# Mutating a minibinder against the bS18 alanine N-acetyltransferase

The surface this binder covers is a stretch of β-sheet with neighboring loops and a short run of helix, mixing acidic side chains with hydrophobic ones. It belongs to [ribosomal protein bS18]-alanine N-acetyltransferase from Carnobacteriaceae.

Target sequence: MIRQANIEDALFLYQIAQETGLSWSQKDFEDDLQLNRTIYFVSKEGFIGCQYILNEAEITNIAVSTKYQGKGHAKALWQMMHSFFSEKHIDTCFLEVRESNESARRFYEKIGFRLMSTRKKYYKNPVEHAMIYRWKKDE

Starting binder, 81 residues: QFLFLAQRLTDESMREDFEEMVELFQEASKRLDPEELRELEAAFRSALEAFQRRYSNPSASASASSFFFFLRILRKLRAEQ

This is the structural model for those sequences.
Amino acid sequence: MIRQANIEDALFLYQIAQETGLSWSQKDFEDDLQLNRTIYFVSKEGFIGCQYILNEAEITNIAVSTKYQGKGHAKALWQMMHSFFSEKHIDTCFLEVRESNESARRFYEKIGFRLMSTRKKYYKNPVEHAMIYRWKKDE
Amino acid sequence: QFLFLAQRLTDESMREDFEEMVELFQEASKRLDPEELRELEAAFRSALEAFQRRYSNPSASASASSFFFFLRILRKLRAEQ
């Protein structure tokens, strides 16, 4: 069951992030969960989070625990966020992903994100380009 | 006051980012209707909190993400004028 996360979920989000190679600390999740105009949805399988201002959002993290991957959970989390966007009148969302992360890029394209630009050498350890994707309502 | 915060910064890159945020926020606040301005002011307060946390801990990825997202929104608002 997907629900809105709160600060007490920070350790759980961090544990999934550790499994999937995201670099955020538990403190990072605590900080982001406390900021105004952020929202996270969580289930036992994974989570999705974003920040939003006016009509725009940016996905901060999407992660599904390794034992639940490949079973549609990331799409379910996105659908919850998409419903929230409709409720808040958000019509534009961005995300960034490593160039080499082909599976994530295919997933984002499948759910309606389109490649908009590249930021050269944006990521570290290793150095790698970031691919900037945008979702826009009615596209 | 916001300029006072910038004067205490030792990292030139962080000082420049903070000063840009304040300048762009002031520009946007002159053009927005009251409801949009209220939302932008709330976002500005959150960005200040994120900036202060990042200043205290340069490795704070969430705080950096939040600050730069707000800065990007402000840059977009200027560009739409």
């Amino acid at each position: 069951m997907i629900r809105q996360a709160n600060i007490e979920d920070a350790l759980f989000l961090y544990q999934i992030a550790q499994e999937t190679g995201l670099s955020w600390s538990q403190k990072d999740f605590e900080d982001d969960l406390q900021l105004n105009r952020t929202i996270y949805f969580v289930s036992k399988e994974g989570f999705i989070g974003c920040q939003y201002i006016l009509n725009e959002a940016e996905i901060t993290n999407i992660a599904v625990s390794t034992k639940y991957q490949g079973k549609g959970h990331a799409k379910a989390l996105w659908q919850m966020m998409h419903s929230f966007f409709s409720e808040k009148h958000i019509d534009t969302c961005f995300l960034e992903v490593r160039e080499s992360n082909e599976s994530a890029r295919r997933f984002y394209e499948k759910i309606g994100f389109r490649l908009m630009s590249t930021r050269k050498k944006y990521y570290k350890n290793p150095v790698e380009h970031a691919m900037i994707y945008r979702w826009k309502k009615d596209e | 006051q916001f300029l006072f915060l910038a004067q205490r910064l030792t990292d030139e890159s962080m000082r420049e980012d903070f000063e840009e945020m304040v300048e762009l926020f002031q520009e946007a606040s002159k053009r927005l209707d009251p409801e949009e301005l209220r939302e932008l002011e709330a976002a500005f307060r959150s960005a200040l909190e994120a900036f202060q946390r990042r200043y205290s801990n340069p490795s704070a990825s969430a705080s950096a993400s939040s600050f730069f997202f707000f800065l990007r929104i402000l840059r977009k608002l200027r560009a739409e004028q």

The binder's third helix lies against target Arg37, Ile53 and Leu54. Its fourth begins beside target Trp24 and Asp28, then crosses the strands carrying Gln51, Glu56, Glu58 and Glu96.

All structures and binding changes here are computational predictions, not experimental observations. Every mutation is in the binder, and each mutant is built on and compared with the reference, meaning the best design so far.

## Alanine 62 to asparagine, arginine 72 to aspartate

This pair is predicted to weaken binding sharply, leaving no reliable pose. In the reference, Ala62 nestles against target Trp24, Asp28 and Asp32, its backbone hydrogen-bonded to Asp28, while Arg72 forms salt bridges with target Glu58 and Glu96. Asparagine may crowd the first site, and aspartate would face like charges at the second.

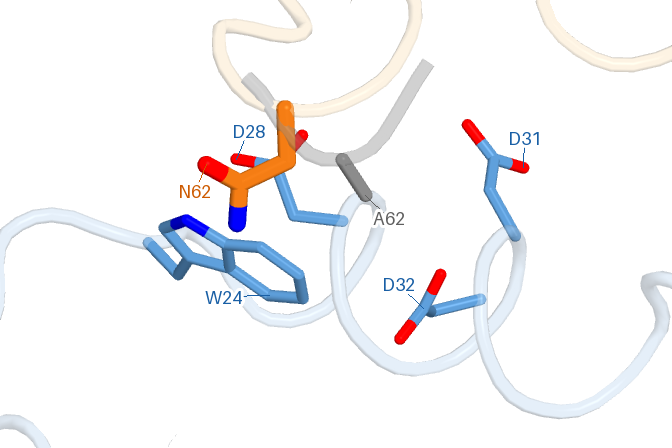
Alanine 62 to asparagine, overlaid on the reference pose near target Trp24, Asp28 and Asp32, with the old side chain gray, the new one orange and target residues blue. Dashes in these pictures mark polar contacts in a single prediction; the text follows the consensus of the predictions, so the two can differ.

## Glutamate 36 to lysine, glutamate 39 to aspartate

The mutant ranks about level with the reference and is not kept. Lys36 leans on target Leu54 as the glutamate did, so charge seems unimportant there. Asp39, though shorter, preserves the salt bridge to target Arg37 and the hydrogen bond to the Leu54 backbone.

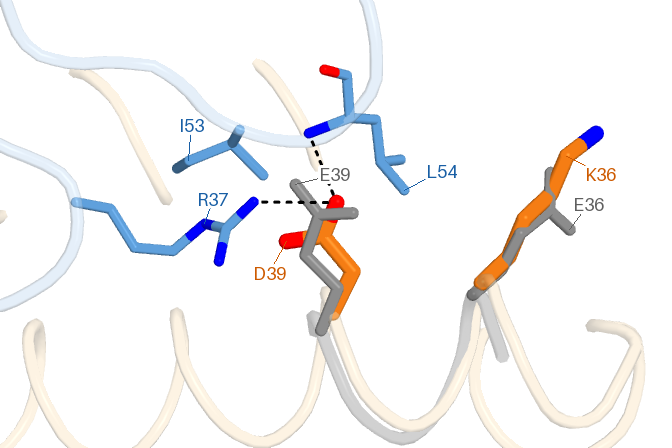
Glutamate 36 to lysine and glutamate 39 to aspartate, with target Arg37, Ile53 and Leu54.

## Serine 59 to glutamate, alanine 60 to glutamate, alanine 62 to isoleucine

These mutations are expected to hurt, and the pose shifts. Loop residues 59 and 60 previously only grazed target Asp28. Glu59 now hydrogen-bonds to target Asn125, but Glu60 puts a like charge near Asp28. Ile62 touches only target Trp24, and the backbone bonds from binder positions 61 and 62 to Asp28 disappear.

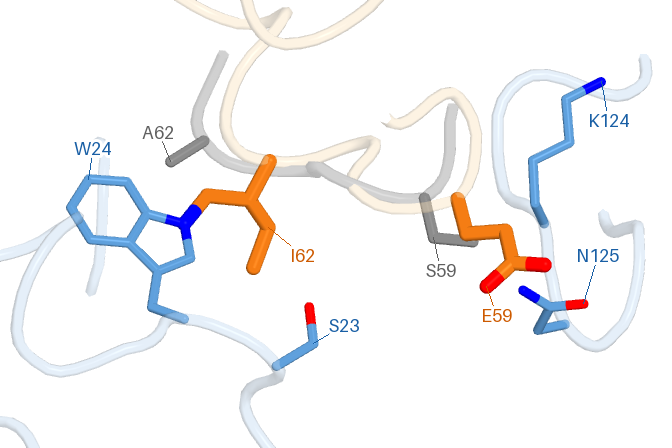
Alanine 62 to isoleucine and serine 59 to glutamate near target Trp24 and Asn125, with the old binder overlaid on the new pose.

## Alanine 60 to lysine, alanine 62 to glutamate, leucine 77 to phenylalanine

The combination is computed to be highly unfavorable, and no trustworthy pose emerges. Glu62 would put a negative charge where alanine sat against target Asp28 and Asp32, a plausible cause. Lys60 in the loop, or the bulkier Phe77 where leucine met target Leu54, could also contribute.

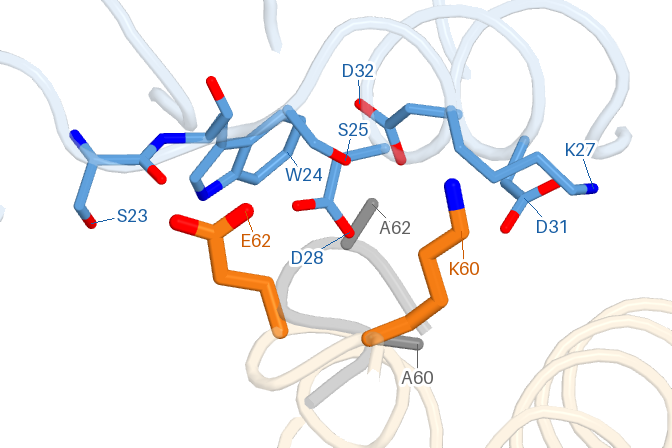
Alanine 62 to glutamate and alanine 60 to lysine, overlaid on the reference pose near target Trp24, Asp28 and Asp32.

## Serine 59 to histidine, serine 65 to lysine

This mutant is predicted to strengthen binding and becomes the reference. Ser65 hydrogen-bonded to target Gln51, whereas lysine reaches along target Glu58 and Thr60 and forms salt bridges with Glu58 and Glu96. His59, like the serine, only brushes target Asp28, so the new charge pairing is the likelier explanation.

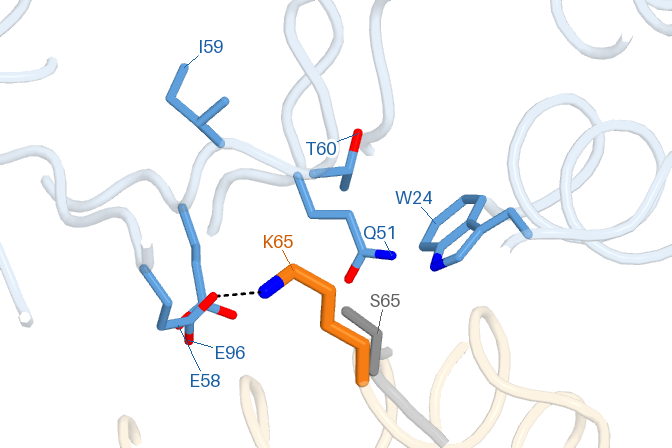
Serine 65 to lysine, with target Gln51, Glu58, Thr60 and Glu96.

## Leucine 40 to valine, lysine 65 to asparagine, phenylalanine 68 to methionine

The trio ranks better, and all three mutations carry forward. Val40 settles against target Leu54, where leucine had only skimmed Ile53. However, Asn65 gives up the lysine's salt bridges for glancing contacts, and position 68 has no steady target contact before or after. The added hydrophobic contact may help, but the contacts do not fully explain the gain.

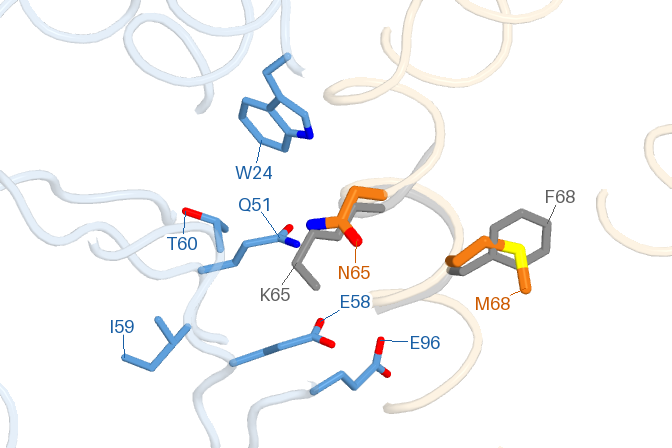
Lysine 65 to asparagine and phenylalanine 68 to methionine, with target Trp24, Gln51, Glu58 and Glu96.

## Glutamate 39 to serine, arginine 72 to isoleucine

These mutations are predicted to diminish binding severely, with no dependable pose. Glu39 paired with target Arg37 and bonded to the Leu54 backbone, while Arg72 paired with target Glu58. Neither replacement can form a salt bridge, so both helices probably lose an anchor at once.

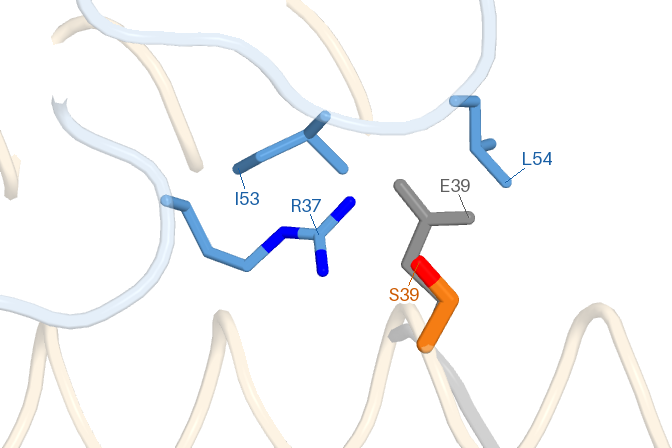
Glutamate 39 to serine, overlaid on the reference pose beside target Arg37, Ile53 and Leu54.

## Phenylalanine 69 to tyrosine, arginine 72 to lysine, isoleucine 73 to methionine

Conservative as they look, these mutations rank far worse. Phe69 lies across target Gln51, Tyr52, Ile53, Ala57 and Glu58, and tyrosine loses the Ala57 contact. Met73 keeps target Ile53 but lets go of Glu56. Lys72 still pairs with target Glu58, though it sits near the like-charged Arg119. A poorer fit against the sheet may be responsible, but these small contact changes only partly explain so large a drop.

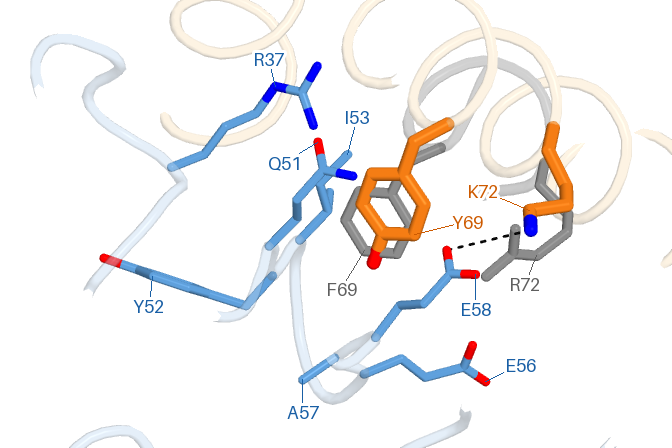
Phenylalanine 69 to tyrosine and arginine 72 to lysine, with target Gln51, Tyr52, Ile53, Ala57 and Glu58.

## Alanine 62 to valine, arginine 72 to histidine

This pair is expected to hurt badly. Val62 still touches target Trp24 and Asp28 but loses Asp32, and binder residues 61 and 62 lose their backbone bonds to Asp28. The branched side chain may hold the helix tip away. His72, mostly uncharged, trades the salt bridge with target Glu58 for a hydrogen bond to Glu56.

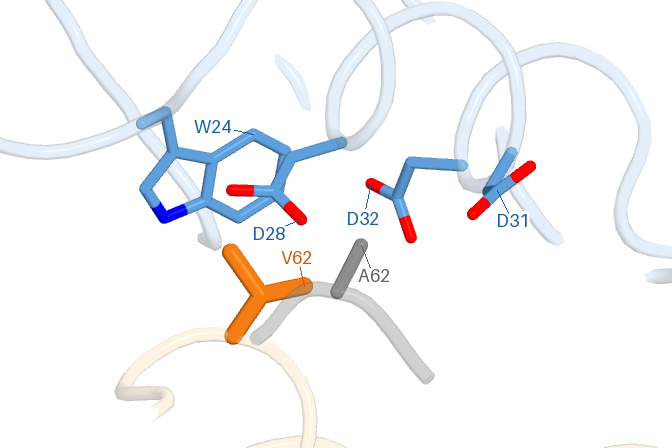
Alanine 62 to valine, with target Trp24, Asp28, Asp31 and Asp32.

## Alanine 60 to glutamate, alanine 62 to isoleucine

The computed effect is strongly unfavorable. Neither new residue holds a steady target contact, and binder Ser61 loses its backbone bond to target Asp28. Extra bulk and negative charge beside an acidic patch plausibly dislodge the start of the fourth helix.

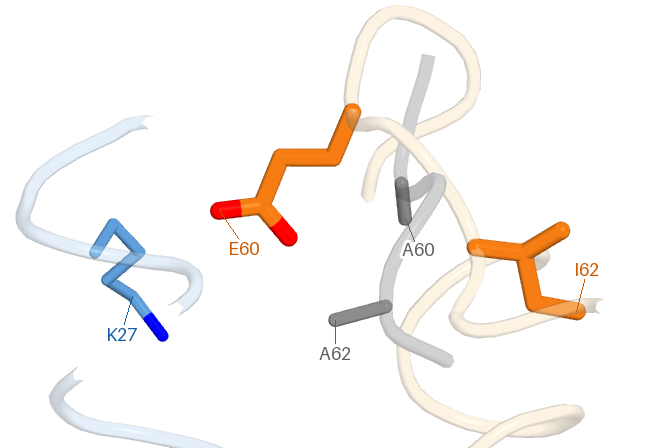
Alanine 62 to isoleucine and alanine 60 to glutamate near target Lys27, with the old binder overlaid on the new pose.

## Glutamate 39 to histidine, valine 40 to isoleucine

The mutant ranks worse. His39 hydrogen-bonds to target Arg37 but lacks the glutamate's salt bridge and its bond to the Leu54 backbone. Both new side chains touch target Leu54, yet binder Glu36 and Leu77 no longer do, which suggests a looser grip on that loop.

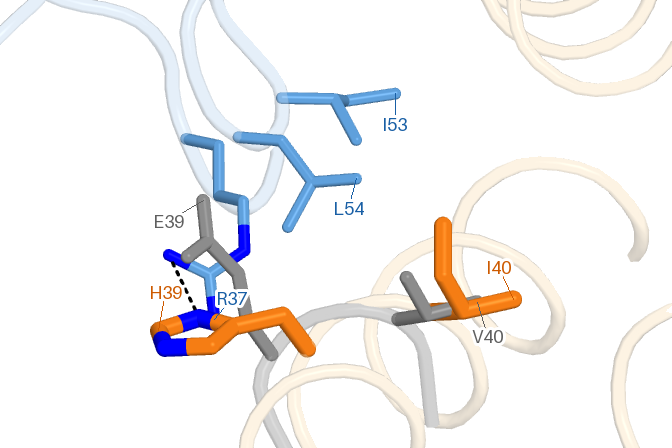
Glutamate 39 to histidine and valine 40 to isoleucine, with target Arg37, Ile53 and Leu54.

## Alanine 43 to leucine, alanine 62 to glycine

Binding is predicted to weaken greatly, and the pose becomes uncertain. Leucine may be too large where Ala43 meets target Ile53. Glycine removes the methyl group that rested against target Trp24, Asp28 and Asp32, and it tends to destabilize helices. Either could account for the result.

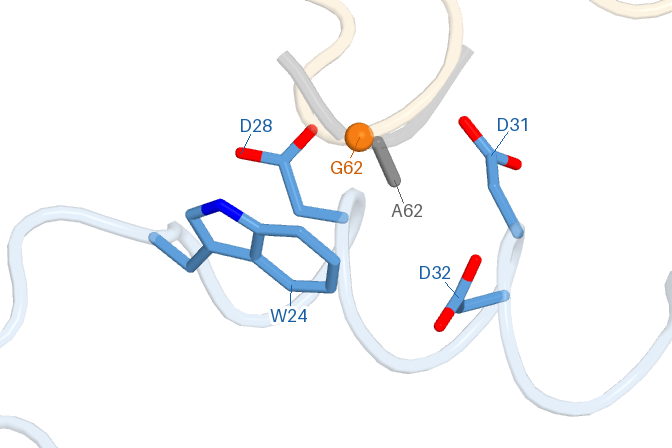
Alanine 62 to glycine, overlaid on the reference pose near target Trp24, Asp28 and Asp32.

## Arginine 72 to lysine, lysine 76 to arginine

This swap is predicted to boost binding and becomes the reference. Lys72 pairs with both target Glu58 and Glu96, where arginine in the outgoing reference reached only Glu58. Arg76 keeps the salt bridge to target Glu56 and also lies against Glu56 and Phe94, as suits its broad, flat end group. Binder Asn65 gains contact with target Trp24 and Ser66 bonds to Gln51, although binder Glu80 now sits near the like-charged Glu56.

Lys72 also appeared alongside Tyr69 and Met73 in a much poorer mutant, so its value may depend on its neighbors.

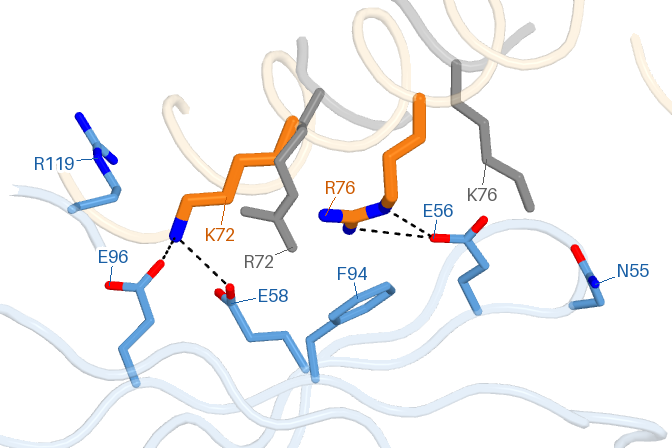
Arginine 72 to lysine and lysine 76 to arginine, with target Glu56, Glu58, Phe94 and Glu96.

## Asparagine 65 to lysine, serine 66 to asparagine, lysine 72 to arginine

These mutations are computed to be unfavorable. Lys65 leaves target Trp24 and regains salt bridges to Glu58 and Glu96, while Arg72 trades Glu96 for Glu56 and touches Phe94. Asn66 contacts target Leu35 and Gln51 without the serine's hydrogen bond, and binder Ser46 loses its bond to target Arg37. Positions 65 and 72 may compete for the same glutamates. Here, extra salt bridges do not bring a better ranking.

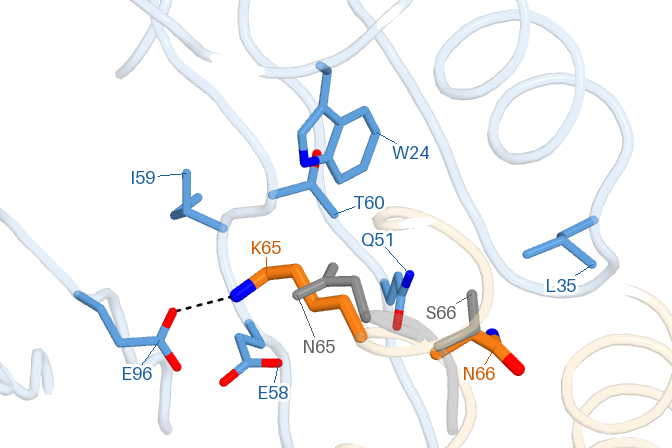
Asparagine 65 to lysine and serine 66 to asparagine, with target Trp24, Leu35, Gln51, Glu58 and Glu96.

## Alanine 62 to isoleucine, alanine 64 to lysine

The pair is predicted to diminish binding substantially. Position 64 makes no steady target contact in either form, while Ile62 loses the alanine's whole set. Binder Ser61 also releases target Asp28, and Asn65 releases Trp24. As with the earlier isoleucine mutants, crowding at the helix tip seems likely.

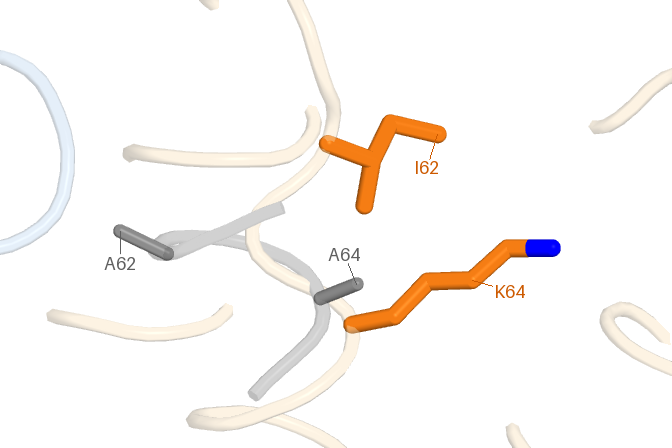
Alanine 62 to isoleucine and alanine 64 to lysine, with the old binder overlaid on the new pose and no target residue close enough to draw.

## Serine 46 to arginine, lysine 72 to arginine

This mutant ranks far worse. Arg46 forfeits the serine's hydrogen bond to target Arg37 and only grazes Asn36, though binder Glu39 regains its salt bridge to Arg37. Arg72 keeps the lysine's pairing with target Glu58 and Glu96. That points tentatively to position 46, where a long, positive side chain may be unwelcome near Arg37.

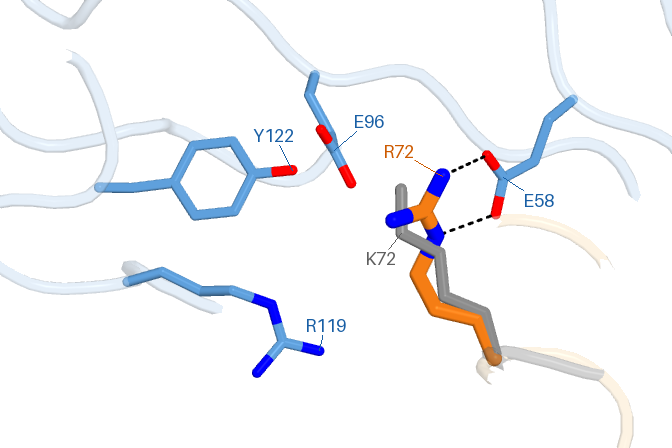
Lysine 72 to arginine, with target Glu58, Glu96, Arg119 and Tyr122.

## What this target wants from a binder

The best design overall comes from the lysine and arginine swap at positions 72 and 76. It ranks far better than the start and has a confidently predicted interface. Its changes are Val40, His59, Asn65, Met68, Lys72 and Arg76.

Final binder: QFLFLAQRLTDESMREDFEEMVELFQEASKRLDPEELREVEAAFRSALEAFQRRYSNPHASASANSFMFFLKILRRLRAEQ

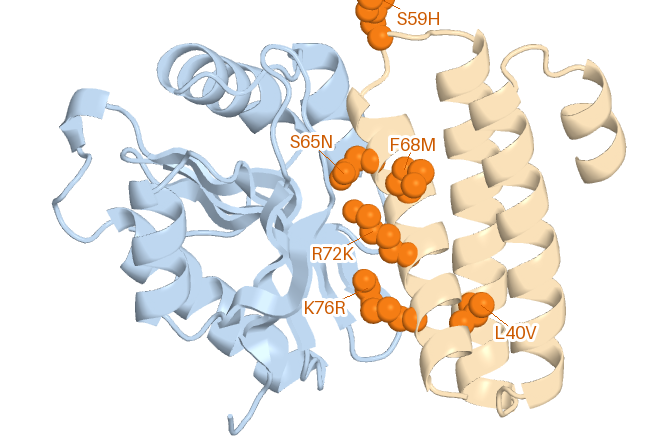
The final complex, with the target pale blue, the binder pale orange and side chains that differ from the start shown as orange spheres.

Since mutations always came in groups, preferences at single positions are inferences. The predictions most consistently favor alanine at binder position 62, tucked against target Trp24, Asp28 and Asp32 so that backbone hydrogen bonds can reach Asp28. Every mutant replacing it, whether with something larger or smaller, ranks worse.

They also favor a hydrophobic center, with binder Phe69 across the sheet, Ala43, Phe70 and Ile73 on target Ile53, and Val40 and Leu77 on Leu54. Beside it, positive side chains suit target Glu56, Glu58 and Glu96, best arranged here as Lys72 and Arg76. Compact polar residues complete the interface: binder Asn65 by target Trp24, Ser66 by Gln51 and Ser46 by Arg37. At position 39, either glutamate or aspartate can bond to the Leu54 backbone.

The predictions disfavor bulk or negative charge near target Asp28, loss of the acid at binder position 39 or the positive charge at 72, and a large basic residue at 46. Even similar-looking replacements at 69 and 73 call for caution.